Q: What is the target, and where does the binder sit?

A: It is a toxin-antitoxin system protein from Bacillota, possibly just one domain. The binder, an antibody Fv, is modelled against a mostly helical surface and the nearby N-terminus. Every structure and outcome here is a computed prediction, with no experiment behind it.

Q: Here is the target sequence: MKIHFAYYNQYKNGIDIAFSDNTLLFLSCAEAEKNLHTTPNSQRLIDNLAIDNPLMYAALALDCELQAWADAMDEDWSS

And the starting Fv: VH: EVQLVESGGGLVKPGGSLKLSCAASGFDVSTSRMSWVRQSPEKRLEWVATIYEYFDITYYPDSVKGRFTISRDNAKNTLYLQMSSLRSDDTAIYYCTRKTSLESAFDYWGQGTILTVSS VL: DIVVTQSPKFMSTSAGDRVSITCKARQDLLTRMNWYQQKPGQSPKLLIYRASTRHTGVPDRFTGSGSGTDFTLTISSVQSEDVADYFCQQSRQSPRTFGAGTKLELK

Modelled complex:
Amino acid sequence: MKIHFAYYNQYKNGIDIAFSDNTLLFLSCAEAEKNLHTTPNSQRLIDNLAIDNPLMYAALALDCELQAWADAMDEDWSS
Amino acid sequence: EVQLVESGGGLVKPGGSLKLSCAASGFDVSTSRMSWVRQSPEKRLEWVATIYEYFDITYYPDSVKGRFTISRDNAKNTLYLQMSSLRSDDTAIYYCTRKTSLESAFDYWGQGTILTVSS
Amino acid sequence: DIVVTQSPKFMSTSAGDRVSITCKARQDLLTRMNWYQQKPGQSPKLLIYRASTRHTGVPDRFTGSGSGTDFTLTISSVQSEDVADYFCQQSRQSPRTFGAGTKLELK
């Protein structure tokens, strides 16, 4: 089972996901981000990722990689 | 068929540098999350680098940050690990790995390449 | 970093026996635990992901169980080809960390 489509839902602030087996999932950005430790810079980049590349946002979130991705973006920027 | 073949290992003195390669086939490295995982002589497994799909965003543990650089060449479908300031505790088998976005695991491993750091 | 404590370190058993390997953490991992098999001279292979889901081609005698802080890999009837090192790995947060491994041998 893999992600076929992912779209940012501005009304719910989350990602509407369709899987290859026709399963549907809604991924709340608030829920995905509630335990993250972000800076203003990394939070802006996460917010932009959800809007601009919802498929990658969903893949990172479902794989518990959003924190690592945010840290990597901050390391690139601050260094 | 997915294949990962590492190369470039060898004997290096402390403080030296070495670049590992991982030739991939059966998929595109540019659209896959790729990692390096090493295994010490004591058989301990340690993740050491990740490069994220679509973007050249990289992530490292503190043990190698600043010394190791993961990169890829999409035209050659090849992953690299550039290592510098090598120490004896970097001695290990280095595996190239891939994971899919839904499995949360390292689902494909190469055969490994051996790095020995010794005086 | 999440420390994962794996036990036992070494296990000697007879063919057909049921064996269990455990991994424990000090914090809630939900179901984010994976298991790998490494046969002599080979690279690791994925056995179980998300605590209990068998990877493609893994025999039914391999069962993963547990959630939260305690996880178990069980081999219901050990075969000669199961002689290997077994590792757990948490995927709850980065860095991904591994248990120290369990060496399974037959008597």
């Amino acid at each position: 089972m893999k992600i076929h489509f992912a779209y940012y839902n501005q009304y719910k602030n989350g990602i509407d996901i369709a899987f290859s087996d026709n399963t549907l999932l809604f991924l709340s950005c608030a829920e995905a981000e509630k335990n993250l430790h972000t800076t203003p810079n990394s939070q802006r980049l996460i917010d932009n990722l959800a809007i601009d590349n919802p498929l990658m946002y969903a893949a990172l979130a479902l794989d518990c990689e959003l924190q690592a991705w945010a840290d990597a973006m901050d390391e690139d920027w601050s260094s | 068929e997915v294949q990962l073949v590492e190369s470039g290992g060898g004997l290096v003195k402390p403080g030296g540098s070495l670049k590992l390669s991982c030739a991939a086939s059966g998929f595109d490295v540019s659209t896959s999350r790729m990692s390096w995982v090493r295994q010490s002589p004591e058989k301990r497994l340690e993740w050491v680098a990740t490069i994220y799909e679509y973007f050249d965003i990289t992530y490292y543990p503190d043990s190698v940050k600043g010394r190791f650089t993961i990169s890829r060449d999409n035209a050659k479908n090849t992953l690299y690990l550039q290592m510098s300031s090598l120490r004896s505790d970097d001695t290990a088998i280095y595996y190239c790995t891939r994971k899919t976005s839904l499995e949360s695991a390292f689902d494909y491993w190469g055969q490994g390449t051996i790095l020995t750091v010794s005086s | 970093d999440i420390v994962v404590t794996q036990s036992p370190k070494f296990m000697s058993t007879s063919a057909g026996d049921r064996v269990s390997i455990t991994c424990k953490a000090r914090q809630d991992l939900l179901t984010r635990m994976n298991w790998y098999q490494q046969k002599p001279g080979q690279s690791p292979k994925l056995l179980i992901y998300r605590a209990s889901t068998r990877h493609t081609g893994v025999p039914d005698r391999f069962t993963g169980s547990g959630s939260g802080t305690d996880f178990t890999l069980t081999i219901s009837s050990v075969q000669s080809e199961d002689v290997a090192d077994y590792f757990c790995q948490q995927s709850r947060q980065s860095p991904r960390t591994f248990g120290a491994g369990t060496k399974l041998e037959l008597k």

What holds them together?

A: Numbering is sequential along each chain. Binder residues carry VH or VL, and unlabelled residues are the target's. VH Arg33, VH Lys99 and VL Arg96 form salt bridges to the acidic pair Asp63 and Glu65. CDR-H2 covers a hydrophobic stretch including Met56, Leu60, Trp69 and Met73, while CDR-H3 reaches the N-terminus. Each round edits the best design so far, the incumbent.

Q: Assess whether VH p.Leu102Tyr / VL p.Arg32Ile / VL p.Ser94Lys damages binding.

A: It does; predicted binding suffers badly. VH Leu102 rests against Met1, Lys2 and Phe19, VL Arg32 hydrogen-bonds to the Leu62 backbone, and VL Ser94 grazes Glu65 and Ala68. The variant cannot be placed reliably. Tyrosine may crowd its site, and isoleucine cannot supply that hydrogen bond, but neither is isolated.

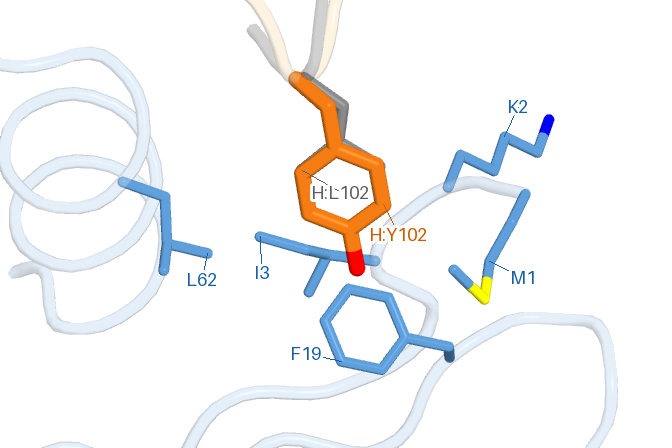
VH p.Leu102Tyr overlaid on the earlier pose near Met1, Lys2 and Phe19, with the old side chain gray, the new one orange and target residues blue. Dashes in these pictures mark polar contacts in a single prediction; the description keeps to bonds found in a majority of the models.

Q: Choose one label for VL p.Arg92Phe: beneficial, detrimental, or neutral.

A: Strongly detrimental, by prediction. This CDR-L3 arginine only brushes Asn35 and Cys64, yet phenylalanine leaves the binding mode uncertain. Such light contacts don't explain the loss.

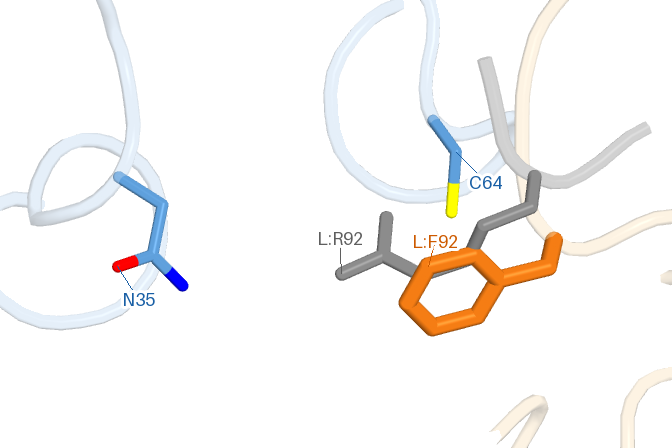
VL p.Arg92Phe beside Asn35 and Cys64.

Q: What does VL p.Arg92Val do to affinity?

A: It lowers predicted affinity, though less severely, and again no dependable complex emerges. Since both large and small hydrophobic replacements lose, the arginine's charge or polarity may matter near this acidic site.

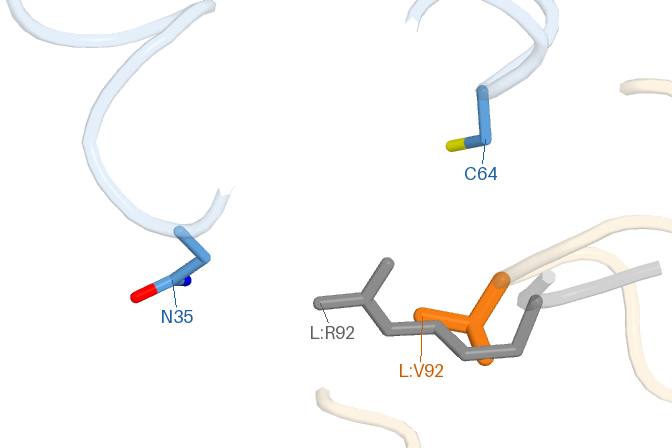
VL p.Arg92Val with Asn35 and Cys64.

Q: Does VH p.Glu53Thr / VH p.Thr58Leu / VL p.Arg32Asn give better affinity than the incumbent has?

A: No, far poorer predicted affinity. VH Glu53 skims Met56 and Ala59, and VH Thr58 skims Ala72. Asparagine may be too short to reach Leu62 and Cys64 as VL Arg32 does, but the variant's placement is unreliable and any of the edits could be responsible.

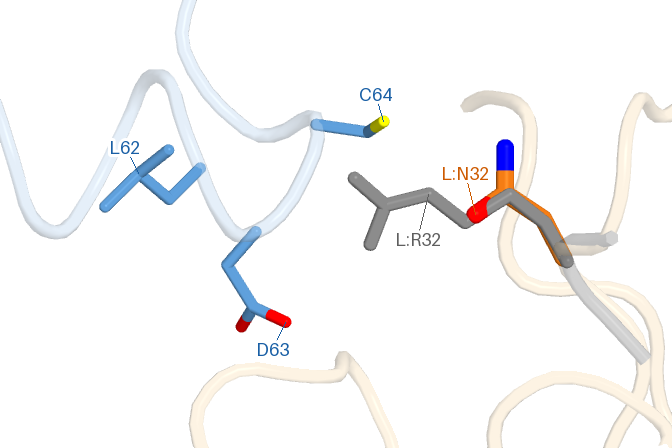
VL p.Arg32Asn overlaid on the earlier pose near Leu62, Asp63 and Cys64.

Q: Would VH p.Tyr52Ala hurt the binder's grip?

A: Yes, it is predicted to weaken binding greatly. This CDR-H2 tyrosine lies against Leu60, Glu65 and Trp69 and hydrogen-bonds to Glu65, linking the hydrophobic and acidic patches. Alanine offers neither ring nor hydroxyl, which probably explains why no clear pose remains.

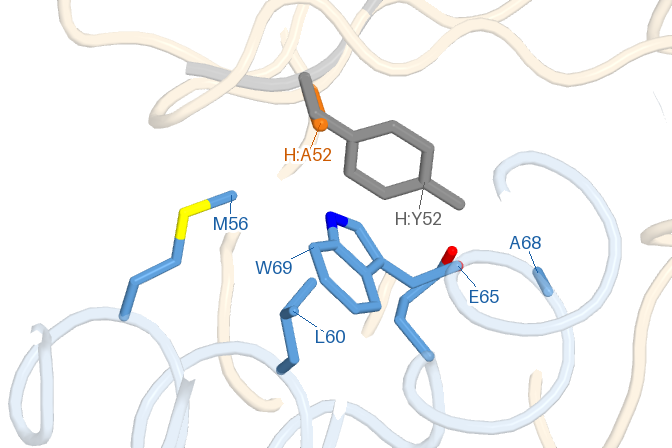
VH p.Tyr52Ala overlaid on the earlier pose among Leu60, Glu65 and Trp69.

Q: Should I expect VH p.Glu53Leu / VH p.Thr100Asn / VH p.Leu102Ile to boost binding?

A: No, expect a steep decline. VH Glu53 has only light contacts, as does VH Thr100 with Asp63, while isoleucine reshapes the side chain facing Phe19 and the N-terminus. Without a trustworthy model of this complex, the cause stays open.

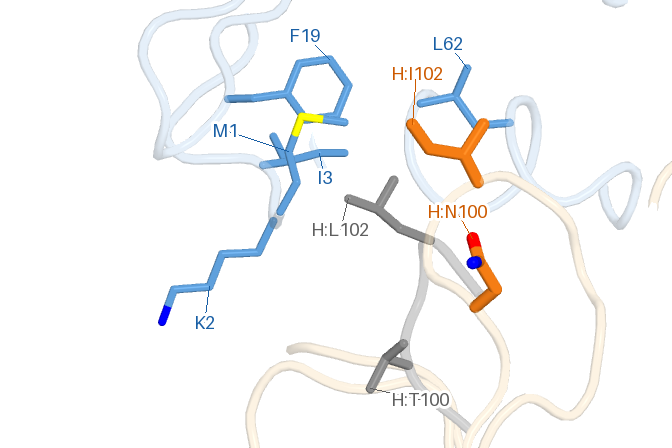
VH p.Leu102Ile and VH p.Thr100Asn near Met1, Lys2, Phe19 and Leu62.

Q: Assess whether VH p.Arg33Ala / VH p.Tyr59Gly / VL p.Arg96Lys damages binding.

A: It does; predicted binding suffers. VH Ala33 gives up the salt bridge to Asp63, and VH Gly59 the contact with Ala68 and Ala72. VL Lys96 keeps the hydrogen bond to the Asp63 backbone and the Glu65 salt bridge, but nestles less closely against Glu65. VH Tyr52 also leaves Leu60. New contacts from VH Tyr54 to Ile3 and Ala59 apparently fail to compensate.

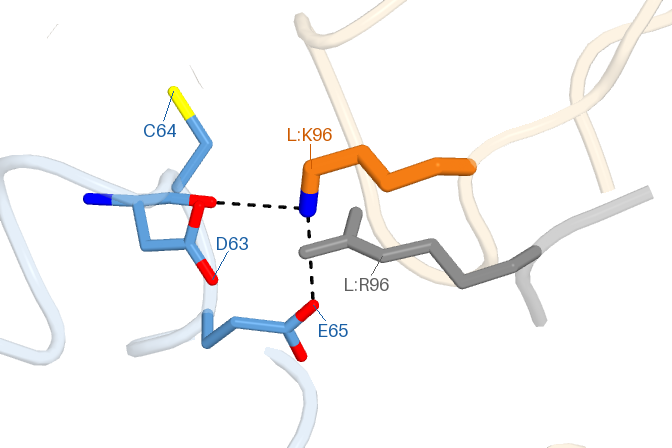
VL p.Arg96Lys beside Asp63, Cys64 and Glu65.

Q: Is VH p.Phe55His / VH p.Tyr59Phe / VH p.Ser104Lys beneficial, detrimental, or neutral?

A: Highly detrimental in the predictions, with no settled pose. The edits put a more polar ring by Met56, remove a hydroxyl near Ala68 and Ala72, and replace a small hydrogen-bond partner of Asp63 with a long side chain. Their effects cannot be separated.

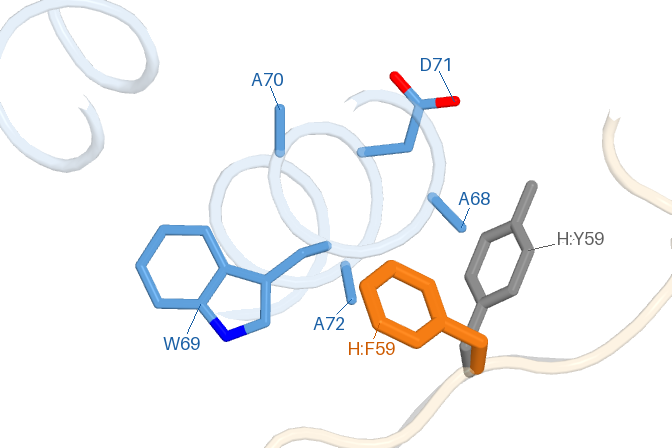
VH p.Tyr59Phe overlaid on the earlier pose near Ala68 and Ala72.

Q: What does VH p.Tyr59Thr / VH p.Thr100Glu / VH p.Glu103Gly do to affinity?

A: It raises predicted affinity, and this becomes the incumbent. VH Gly103 hydrogen-bonds to Asp63 through its backbone, while VH Ser104 loses its bond there. VH Arg33 adds a salt bridge to Glu65, and VH Lys99 settles against Asp63. VH Thr59 only grazes Ala68 and Ala72, and VH Glu100 has no lasting contact. Removing a negative charge beside Asp63 plausibly helps, though no edit can be credited alone.

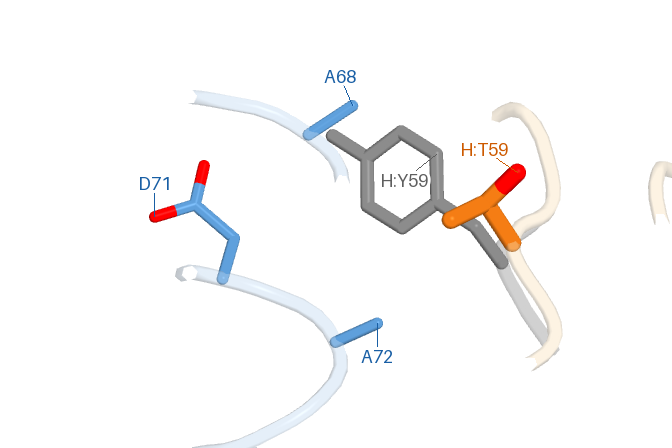
VH p.Tyr59Thr beside Ala68, Asp71 and Ala72.

Q: Does VH p.Arg33Tyr give better affinity than the new incumbent has?

A: No, much poorer predicted affinity. This CDR-H1 arginine now bridges Asp63 and Glu65, and with tyrosine the docking becomes uncertain. The lost positive charge is the likely reason, consistent with the earlier alanine variant.

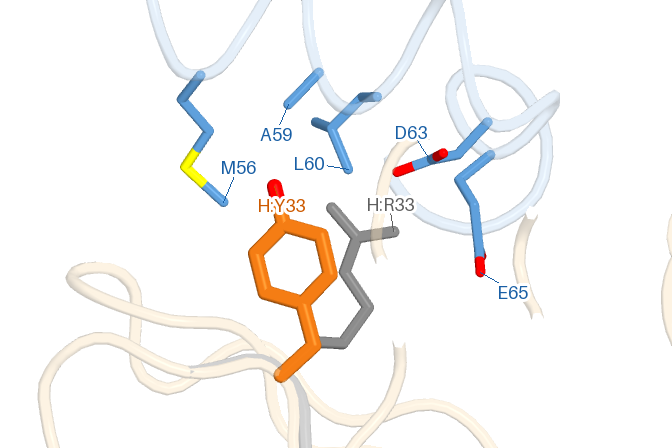
VH p.Arg33Tyr overlaid on the earlier pose near Asp63 and Glu65.

Q: Would VL p.Arg96Asn hurt the grip?

A: Yes, it should weaken binding sharply, and the prediction finds no firm placement. Short, neutral asparagine cannot replace the salt bridge to Glu65 and may not reach the Asp63 backbone. Lysine kept both, suggesting that length and charge matter.

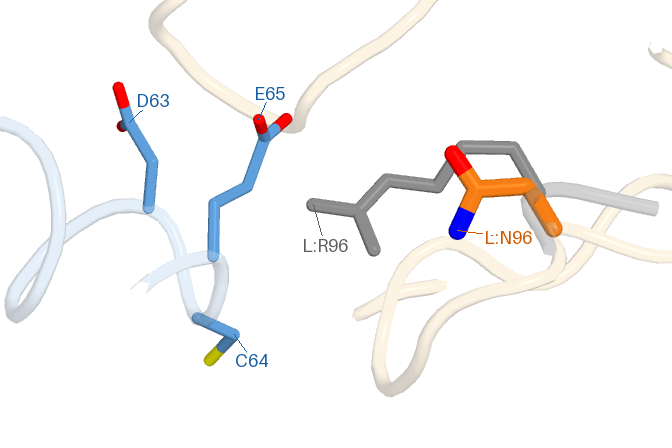
VL p.Arg96Asn with Asp63, Cys64 and Glu65.

Q: Should I expect VH p.Thr59Asn to boost binding?

A: No, expect essentially no change, so the incumbent stays. Threonine brushes Ala68 and Ala72, and asparagine only Ala68. Either small polar residue seems acceptable at this edge.

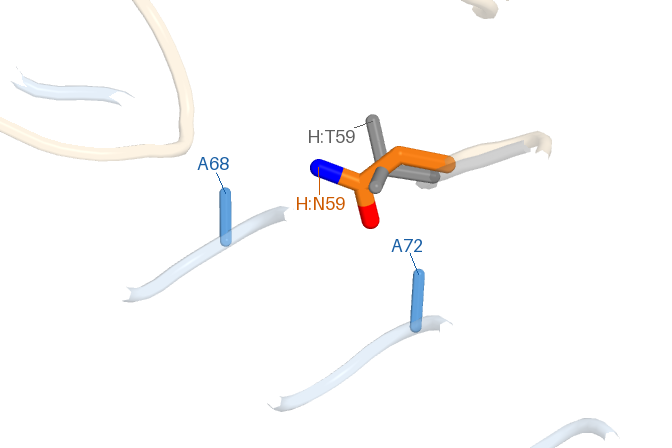
VH p.Thr59Asn beside Ala68 and Ala72.

Q: Assess whether VH p.Glu53Val damages binding.

A: It does; predicted binding suffers severely, and the pose is in doubt. In the incumbent, VH Glu53 leans against Met56. Valine might seem a good partner for methionine, so that contact is little explanation. Glutamate's reach or polarity may matter, which would also fit the threonine and leucine variants.

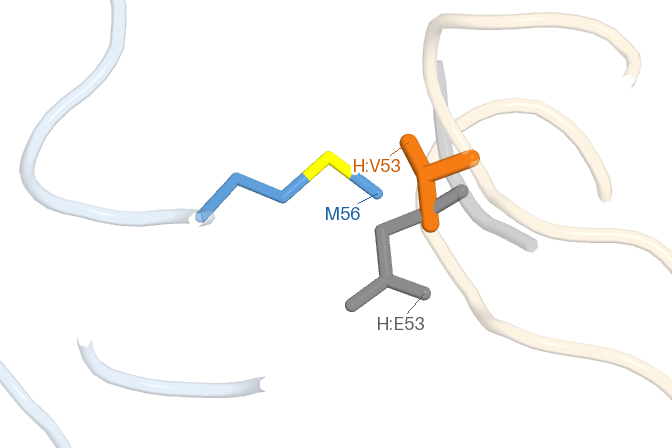
VH p.Glu53Val overlaid on the earlier pose next to Met56.

Q: Choose a label for VH p.Arg33Gln / VH p.Glu53Ile / VH p.Ile57Val.

A: Predicted to be very detrimental, with no credible pose. The edits remove the charge facing Asp63 and Glu65, replace the glutamate at Met56 and trim the side chain against Trp69 and Met73. The first two positions already appear sensitive, so this says little about VH Val57.

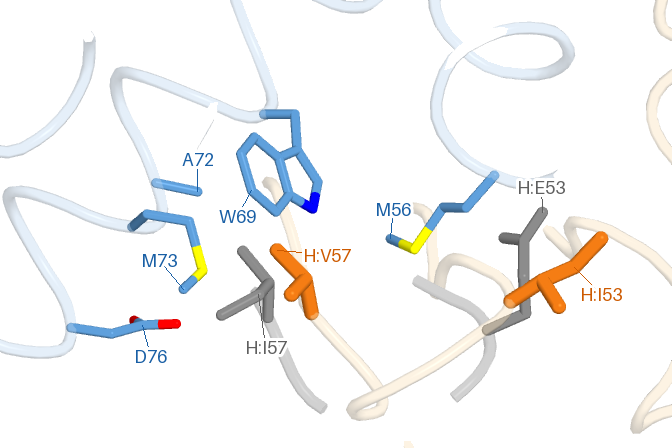
VH p.Ile57Val and VH p.Glu53Ile near Met56, Trp69 and Met73.

Q: What does VH p.Leu102Val do to affinity?

A: It raises predicted affinity, and the edit is carried forward. Valine keeps the incumbent's contacts with Phe19 and Leu62, adds Lys2 and gains a backbone-to-backbone hydrogen bond with Met1. Framework residue VL Tyr49 also bonds to the Met1 backbone. The smaller side chain probably lets the N-terminus draw closer. The bulkier tyrosine and isoleucine appeared only alongside other edits.

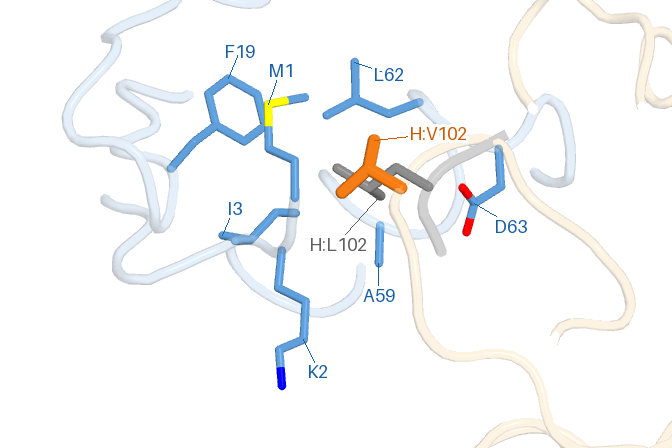
VH p.Leu102Val among Met1, Lys2, Phe19 and Leu62.

Q: Does VH p.Arg33Tyr / VH p.Ser104Val / VL p.Tyr49Phe give better affinity than this incumbent has?

A: No, far poorer predicted affinity, and no reliable binding mode. VH Tyr33 cannot form the salt bridges to Asp63 and Glu65, VH Val104 puts a nonpolar group near Asp63, and VL Phe49 lacks the hydroxyl for bonding to Met1. The first edit was very costly alone, so the others are hard to judge.

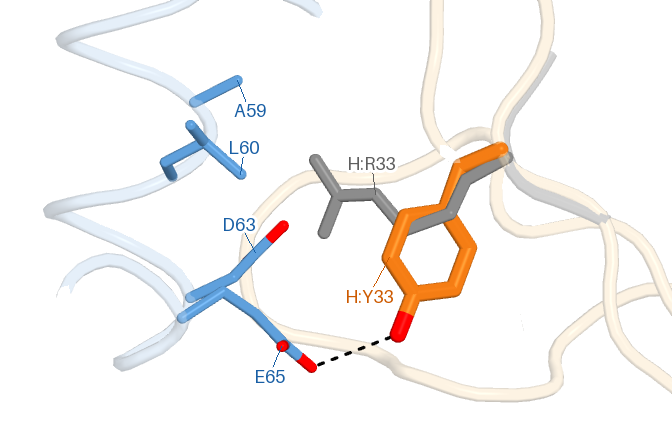
VH p.Arg33Tyr near Leu60, Asp63 and Glu65.

Q: Would VH p.Ile57Lys hurt the grip?

A: Yes, it is expected to weaken binding. Lysine keeps contact with Met73 and gains a salt bridge to Asp76, but loses Trp69, as does VH Phe55. An ion pair at the rim apparently doesn't repay the lost hydrophobic contact.

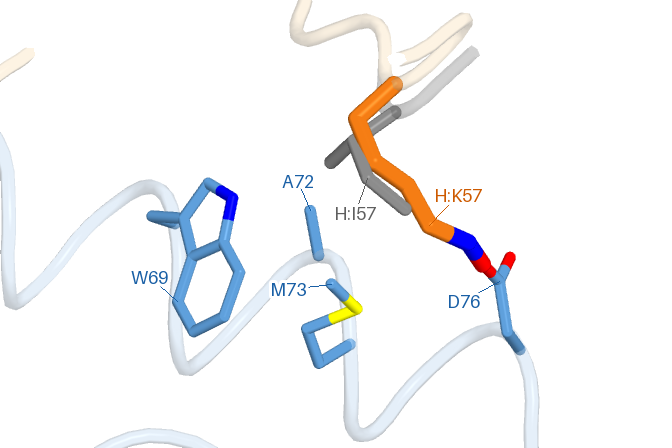
VH p.Ile57Lys with Trp69, Met73 and Asp76.

Q: Should I expect VH p.Ser30Ile to boost binding?

A: Yes, a boost is predicted, and the edit is kept. Neither serine nor isoleucine at this CDR-H1 position makes steady contact with the target, so contacts don't explain the gain. An effect on loop shape is only a guess.

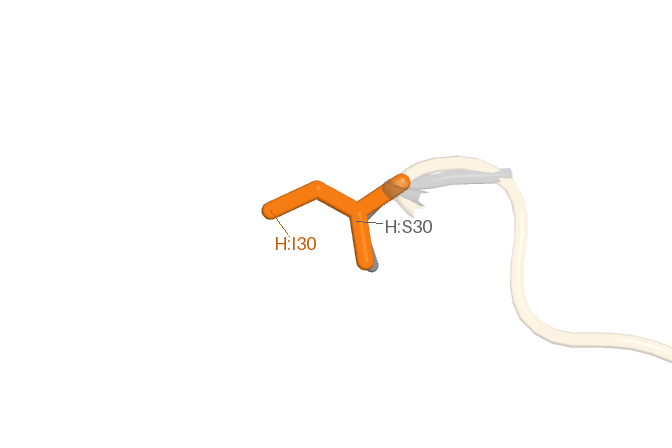
VH p.Ser30Ile, with no target residue close enough to be drawn.

Q: Which design is best overall?

A: The one carrying VH p.Ser30Ile / VH p.Tyr59Thr / VH p.Thr100Glu / VH p.Leu102Val / VH p.Glu103Gly, with VL unchanged. Its predicted binding is far better than the starting design's, and its interface is modelled with confidence. It also shows salt bridges from VH Glu100 to Lys2 and from VH Lys65 to Glu75.

Its sequence is: VH: EVQLVESGGGLVKPGGSLKLSCAASGFDVITSRMSWVRQSPEKRLEWVATIYEYFDITTYPDSVKGRFTISRDNAKNTLYLQMSSLRSDDTAIYYCTRKESVGSAFDYWGQGTILTVSS VL: DIVVTQSPKFMSTSAGDRVSITCKARQDLLTRMNWYQQKPGQSPKLLIYRASTRHTGVPDRFTGSGSGTDFTLTISSVQSEDVADYFCQQSRQSPRTFGAGTKLELK

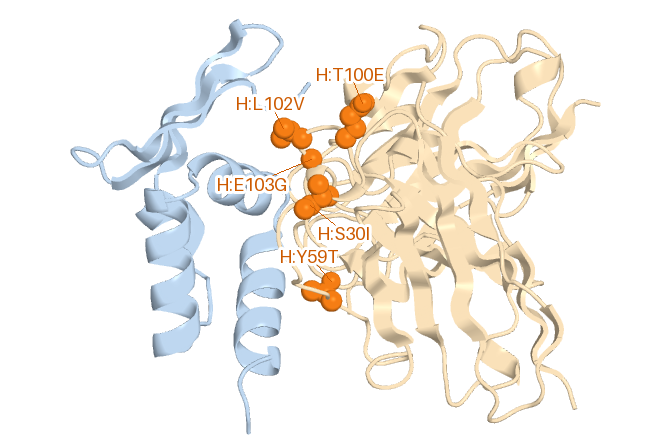
The whole final complex, with the target pale blue, the binder pale orange and side chains that differ from the start as orange spheres.

Q: What does this target want from a binder?

A: The predictions favor positive charge around Asp63 and Glu65, supplied by VH Arg33, VH Lys99 and VL Arg96. For the hydrophobic stretch they favor tyrosine at VH 52, with VH Phe55 against Leu49 and Met56, and VH Ile57 against Trp69 and Met73. In CDR-H3, compact VH Val102 fits by Phe19 and the N-terminus, and VH Gly103 offers its backbone to Asp63. VL Arg32 and VL Tyr49 add hydrogen bonds to the target backbone, though neither is changed alone. VH 59 accepts a small polar residue, and VH Ile30 is favored for unclear reasons.

They argue against neutralizing the arginines at the acidic pair, removing the VH Tyr52 ring, or trading Trp69 contact for a peripheral salt bridge. They also disfavor hydrophobic replacements for VH Glu53 and VL Arg92, which matter more than their modest contacts suggest.